# Redesigning a minibinder for an ABM domain-containing protein, one variant at a time

The target is an ABM domain-containing protein.

Target sequence: MIGAVTVSRFEIPVGKDREYEEMLRSFGDEVADDKGFVATSVWQDIDSPHKFMRVTAFRDFDSLFSSYDEMVASGFLEAAVEKWGIAPDVMRVEPVARHGVGVEQFRTHDVMSLSIRAMEPGYGDEWIEKMKYNFEEVSVLPGMEGWFIGRSDEVEDEIVGMVSWDTEEACRRTIPDSVHYDIRVFRRYR

Starting design, a minibinder: MRRATVRDLKVVRRDGRRTARVWLDLDGEPAPRDVRVLFTIPDPAYATVEVDGELVLVELERER

This is the structural model for those sequences.
Amino acid sequence: MIGAVTVSRFEIPVGKDREYEEMLRSFGDEVADDKGFVATSVWQDIDSPHKFMRVTAFRDFDSLFSSYDEMVASGFLEAAVEKWGIAPDVMRVEPVARHGVGVEQFRTHDVMSLSIRAMEPGYGDEWIEKMKYNFEEVSVLPGMEGWFIGRSDEVEDEIVGMVSWDTEEACRRTIPDSVHYDIRVFRRYR
Amino acid sequence: MRRATVRDLKVVRRDGRRTARVWLDLDGEPAPRDVRVLFTIPDPAYATVEVDGELVLVELERER
């Protein structure tokens, strides 16, 4: 059971990803034995190769809070910034709806879309229902493996959507040509 | 990591970044500042933020 998710977005200089692999691996090592940790995966933005995303699943928010509090107390985050210059944007996300392969299992797929939209206050539920409808429409298409909708625990009415696909083409055919919110397409990074 | 205390921390997303506007005294220069929020913990209430390339651990003042 997944009760809390972090979506951590950060940047690594283009062409320096081999130099940063210790940092990427050490996060996994740091959280792997934490109570309530379920899974973590790293993704690279296809159109912006310096942009990365880490998705980490926990059984509940208490586990998430404890894990991140330990990283602060141990000096892990400060050391990462000092040594690597990484200042991640870490969203706390409450799961709302899901279908198919869960965020804890996305590592079996090569491509994922991420959407983040901060709605005007009071409009988050309307957007969630719209996303559910749209995601259900694509769930029958070839190559779709699963989808996830969540709500930010911090930013009012900020909604997160993730859909996993077996190919970039399958993913991109479902993305509108123009939207007023951020949609990015990622490829699994190891 | 430098530490600071604030009275309130309301996180919003602006230009694709999570930010907050907080009153911070940095190097003897107290001012309202826009900070980039890296992550937050609600209990005990604190956040790790970035301002001018520097990390600051921001703790919320206890009310009582």

The structures and binding effects described here are plausible, but all are computed predictions and none has been measured.

## Y46I

What happens if Y46, on the binder's fifth strand, becomes isoleucine?

Prediction: Y46I scores below the starting design, which remains the working design. In that design, Y46 hydrogen-bonds to the target's D69 and packs against V72, both on a helix. Isoleucine could still offer V72 a greasy surface, but it cannot form a side-chain hydrogen bond, and that loss may explain the drop. The variant's own pose is too uncertain to show its new contacts.

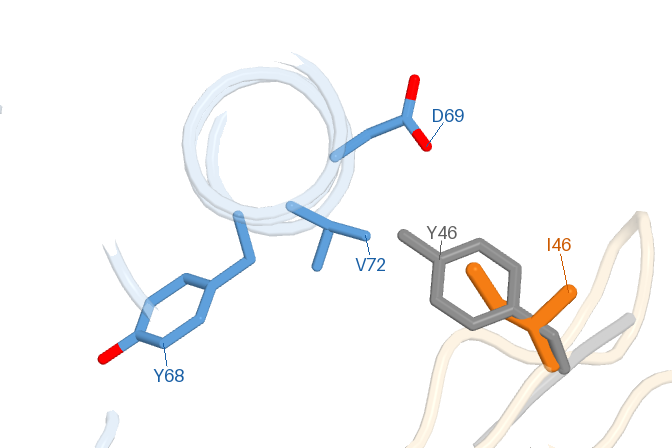
Close-up of Y46I, with the old side chain in gray, the new one in orange and target residues Y68, D69 and V72 in blue. Dashes in these pictures mark polar contacts in a single prediction; the discussion ignores those that don't recur across predictions.

## R13K + F39K + Y46M

Can two lysines and a methionine replace R13 on strand 2, F39 on strand 4 and Y46 on strand 5?

Prediction: the triple variant scores far below the working design and is set aside. R13 forms salt bridges with the target's D89 and E158, while F39 packs into a greasy patch of Y68, V72, L77 and V90. F39K puts a charge where that patch favors an oily side chain, a likely problem. The three mutations came together, though, so their shares can't be separated, and the variant has no dependable pose.

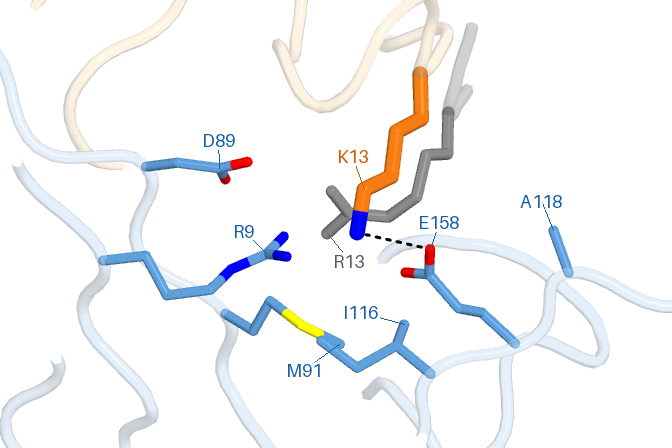
Close-up of R13K, with target residues R9, D89, M91, I116, A118 and E158.

## R18G + L55F

What if R18 on strand 3 loses its side chain while L55 on strand 6 becomes a larger phenylalanine?

Prediction: this pair is predicted to impair binding severely, so the working design is unchanged. R18 makes salt bridges with the target's D89 and E154, and its side chain also hydrogen-bonds to the backbone of V90. Glycine can do none of this, which probably hurts. L55 packs on V81, and the effect of enlarging it can't be judged from this pair.

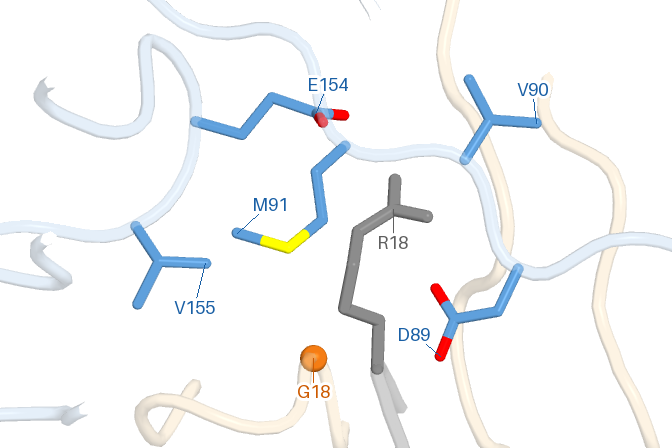
Close-up of R18G, with target residues D89, V90, M91, E154 and V155.

## M1F + R13K

Does an aromatic residue at the binder's first position work alongside lysine at position 13?

Prediction: the variant scores far below the working design, which stays in place. M1 packs on the target's E78 and hydrogen-bonds to it through its backbone; R13 pairs with D89 and E158. Lysine keeps R13's positive charge, so charge alone doesn't account for the result. Neither mutation can be singled out, and no trustworthy pose shows what replaced the old contacts.

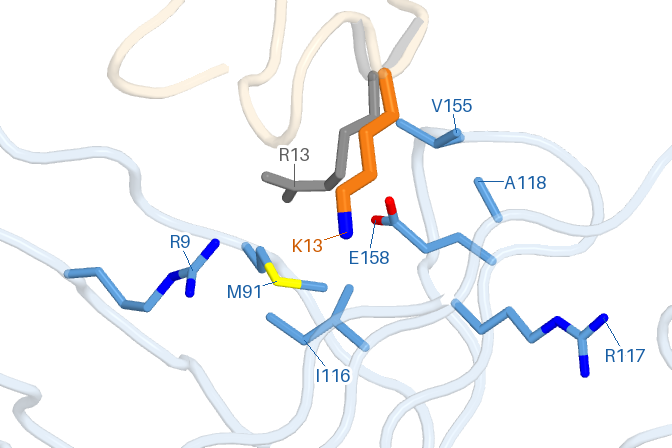
Close-up of R13K from the M1F + R13K variant, laid onto the earlier design's pose, with target residues R9, M91, I116, R117, A118, V155 and E158.

## R13M

What if position 13 keeps a long side chain but gives up its charge?

Prediction: R13M alone scores far below the working design, so arginine stays. This is a clean test of one position. R13 sits near the target's R9, a like charge, but it also forms salt bridges with D89 and E158 and packs on I116. Methionine could still pack, but it can't pair with the two acids, and that is the likeliest cost.

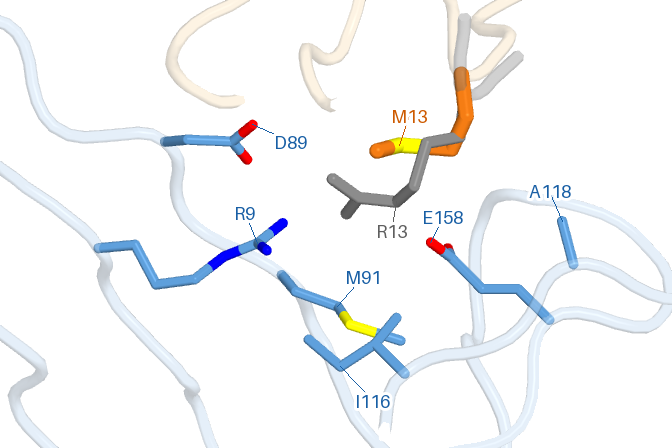
Close-up of R13M, with target residues R9, D89, M91, I116, A118 and E158.

## Y46A

What if Y46 is trimmed to alanine?

Prediction: Y46A is predicted to impair binding, and the working design keeps its tyrosine. As with isoleucine, the side-chain hydrogen bond to the target's D69 is no longer possible. Alanine also has much less surface to set against V72. The model does not place this variant reliably, so the explanation rests on what tyrosine was doing.

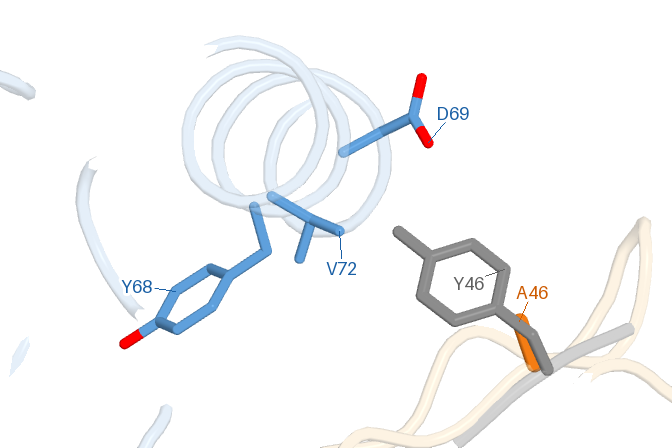
Close-up of Y46A, with target residues Y68, D69 and V72.

## R17N + P42Y

Can R17 on strand 3 become asparagine while P42, in a loop, becomes tyrosine?

Prediction: the variant scores far below the working design and is not carried forward. R17 has only slight contact with the target's D89, while P42 packs on F65. Tyrosine is aromatic and might be expected to suit F65, so the old contacts don't explain so large a drop. With no clear pose and two mutations, the cause stays open.

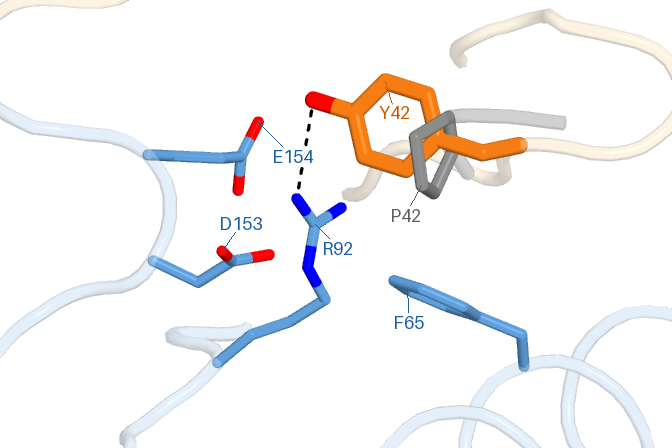
Close-up of P42Y, with target residues F65, R92, D153 and E154.

## F39A + L57N

What if F39 on strand 4 shrinks to alanine and L57 on strand 6 becomes polar?

Prediction: the pair scores below the working design, which holds its place. F39 covers the target's Y68, V72, L77 and V90; L57 has no steady contact with the target. Alanine offers that greasy patch far less surface, a plausible reason for the loss. L57N may contribute too, perhaps within the binder itself.

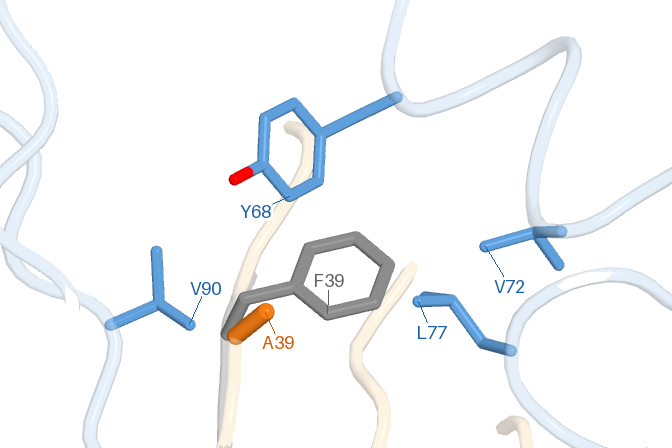
Close-up of F39A, with target residues Y68, V72, L77 and V90.

## V12T + L38P + F39A

How does F39A fare beside V12T on strand 2 and L38P on strand 4?

Prediction: this variant scores far below the working design, so none of its mutations is kept. V12 only brushes the target's V155, but L38 packs on A87 and shares a backbone-to-backbone hydrogen bond with V90. Proline lacks the backbone N–H of other residues and often disrupts strands, so L38P is a reasonable suspect. F39A again gives up greasy surface, and the three effects remain tangled.

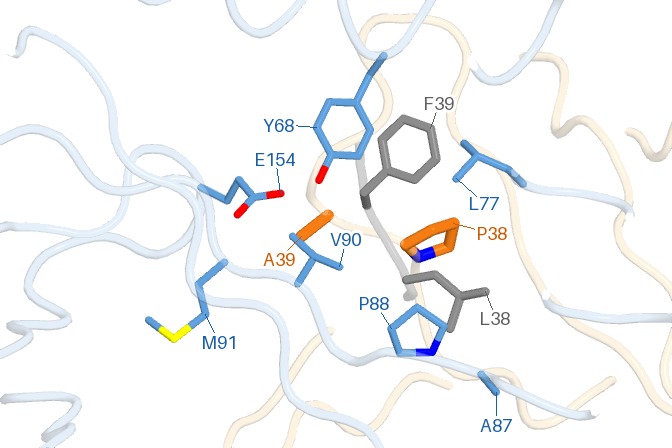
Close-up of F39A and L38P, with target residues Y68, L77, A87, P88, V90, M91 and E154.

## D43R + T48L

What if D43, in a loop, switches from negative to positive while T48 on strand 5 becomes leucine?

Prediction: the pair scores above the working design and replaces it. D43 had no steady contact with the target; R43 forms a salt bridge with D62 and packs on F65. A positive charge suits this acidic spot, which probably helps. T48 grazed V72, whereas L48 has no lasting contact. Elsewhere, P42 now also packs on R92, and L57 on V72. The mutations were not tested apart, so the gain belongs to the pair.

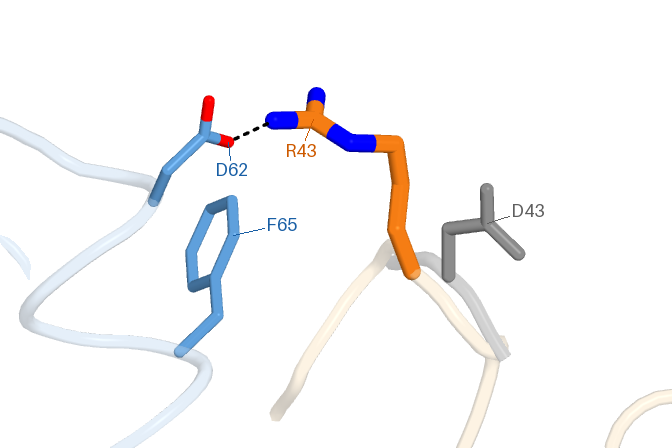
Close-up of D43R, with target residues D62 and F65.

## M1N + P42Y + Y46R

Starting from the design with R43 and L48, can M1, P42 and Y46 all take polar or larger side chains?

Prediction: the triple variant scores far below the working design, which is retained. Y42 keeps P42's packing on the target's F65 and R92, and adds hydrogen bonds to D69, through its backbone, and to R92. N1, however, loses M1's contacts with E78, and R46 loses Y46's contacts with D69 and V72. Those losses may outweigh the gains, though no single mutation can be blamed.

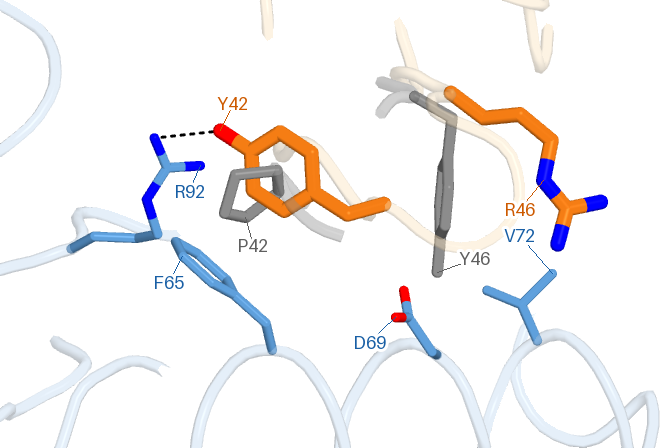
Close-up of P42Y and Y46R, with the old binder laid onto the new pose and target residues F65, D69, V72 and R92.

## F39I

What if F39 on strand 4 gives up its aromatic ring but stays greasy?

Prediction: F39I is predicted to improve binding and joins the working design. Oddly, the contact list shrinks: F39 packed on the target's Y68, V72, L77 and V90, while I39 packs on Y68 and V90. I41 also trades F65 for D69, and L57 lets go of V72. Isoleucine still suits the greasy patch, but these contacts don't explain why it outscores phenylalanine.

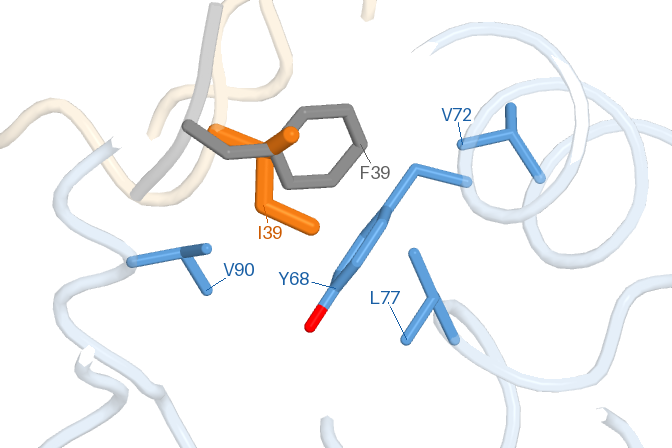
Close-up of F39I, with target residues Y68, V72, L77 and V90.

## M1R + V11Y + R13K

Can M1 carry a charge, V11 an aromatic ring and position 13 a lysine?

Prediction: the variant scores far below the working design and is dropped. R1 gains a salt bridge with the target's E78 and a side-chain hydrogen bond to the backbone of V72. Y11 swaps V11's packing on E154 and V155 for a hydrogen bond to E154. K13 keeps the salt bridge with E158 but loses the one with D89, which may matter. The mixture of gains and losses leaves the main cause unclear.

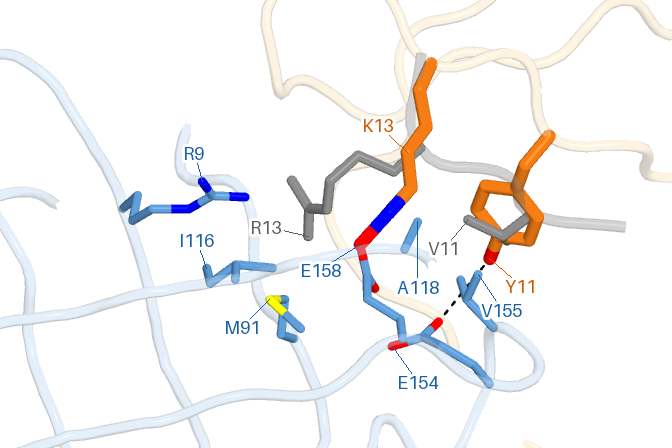
Close-up of R13K and V11Y, with target residues R9, M91, I116, A118, E154, V155 and E158.

## V6A + P44R + Y46L

What if V6 on strand 1 shrinks, P44 in a loop becomes arginine and Y46 becomes leucine?

Prediction: the trio scores above the working design and becomes the new one. P44 packed on the target's D69; R44 packs on D69, V72 and A73, and its side chain hydrogen-bonds to the backbone of D69. L46 merely grazes V72, so Y46's hydrogen bond to D69 is gone, but R44 may compensate with its own hold there. V6 and A6 both lack steady target contact. Elsewhere, R3 gains a salt bridge with E78, while R13 loses its salt bridge with D89. The credit stays shared.

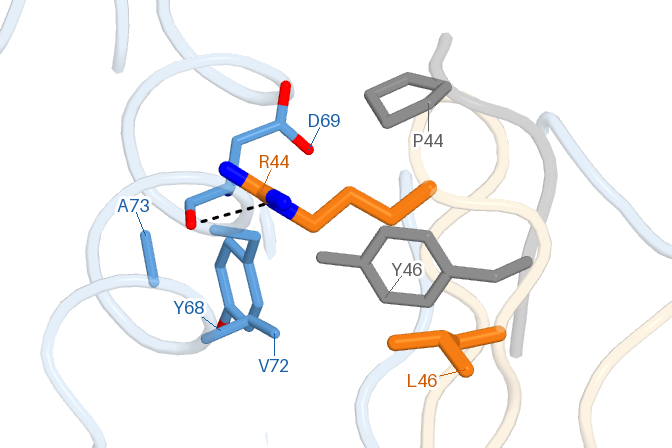
Close-up of P44R and Y46L, with target residues Y68, D69, V72 and A73.

## R18F + R36A + R43Y

What if three arginines, on strand 3, strand 4 and in a loop, all lose their charge?

Prediction: the variant scores far below the working design, so the arginines stay. F18 packs on the target's D89, V90, M91 and V155 but gives up R18's salt bridges with D89 and E154. Y43 loses R43's salt bridges with D62 and D69, along with its other contacts. R36 only skimmed D89. Removing positive charge from an acidic surface is the likely trouble, though the binder's pose also shifts and the three effects can't be divided.

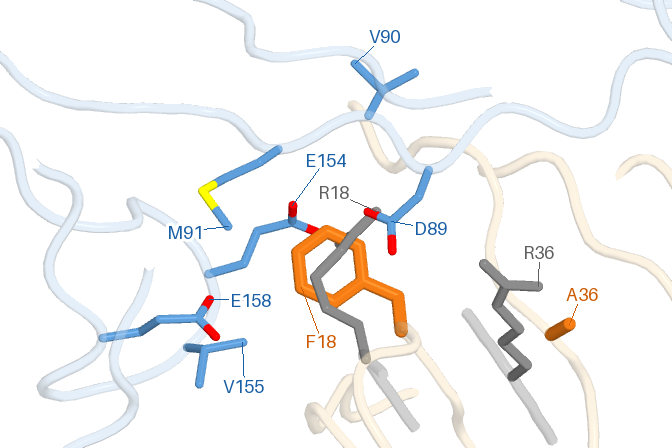
Close-up of R18F and R36A, with target residues D89, V90, M91, E154, V155 and E158.

## The overall best design

The best design combines V6A, F39I, D43R, P44R, Y46L and T48L, and it scores far above the starting design. Its modelled interface is confident.

Final design: MRRATARDLKVVRRDGRRTARVWLDLDGEPAPRDVRVLITIPRRALALVEVDGELVLVELERER

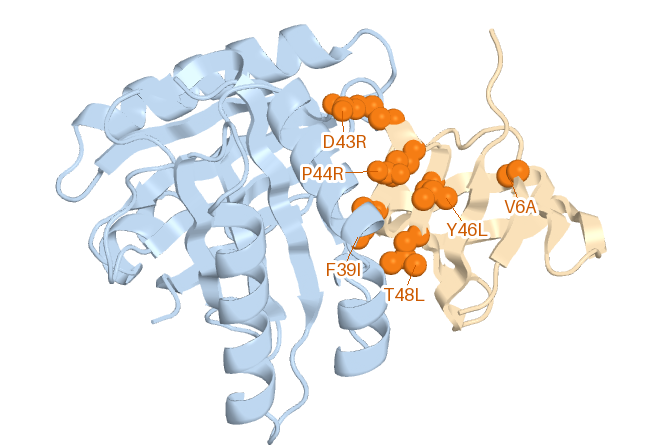
The whole final complex, with the target in pale blue, the binder in pale orange and the side chains that differ from the start as orange spheres.

## What this target wants from a binder

The predictions favor positive side chains facing the target's acids. R13 is the best-supported case: R13M fails alone, and lysine appears only in failing combinations. In the final design, R13 pairs with E158, R18 with D89 and E154, and R43 with D62 and D69. Replacing R18 or R43 coincides with large predicted losses, but always alongside other mutations.

Position 39 wants a greasy side chain against Y68, L77 and V90. Isoleucine outscores phenylalanine there, while alanine and lysine appear only in losing combinations. Next to it, L38 packs on A87 and P88 and bonds backbone to backbone with V90, so proline looks risky.

Position 46 depends on its surroundings. With P44 beside it, tyrosine beats isoleucine and alanine; leucine succeeds only together with P44R and V6A. Something should hold D69, whether Y46 or R44.

At the edges, M1 packs on E78 and P42 on F65 and R92. Every variant that changes either one scores far lower, but never in isolation, so leaving them alone is the cautious choice. Above all, avoid stripping positive charge from the acidic contacts or putting charge into the greasy patch.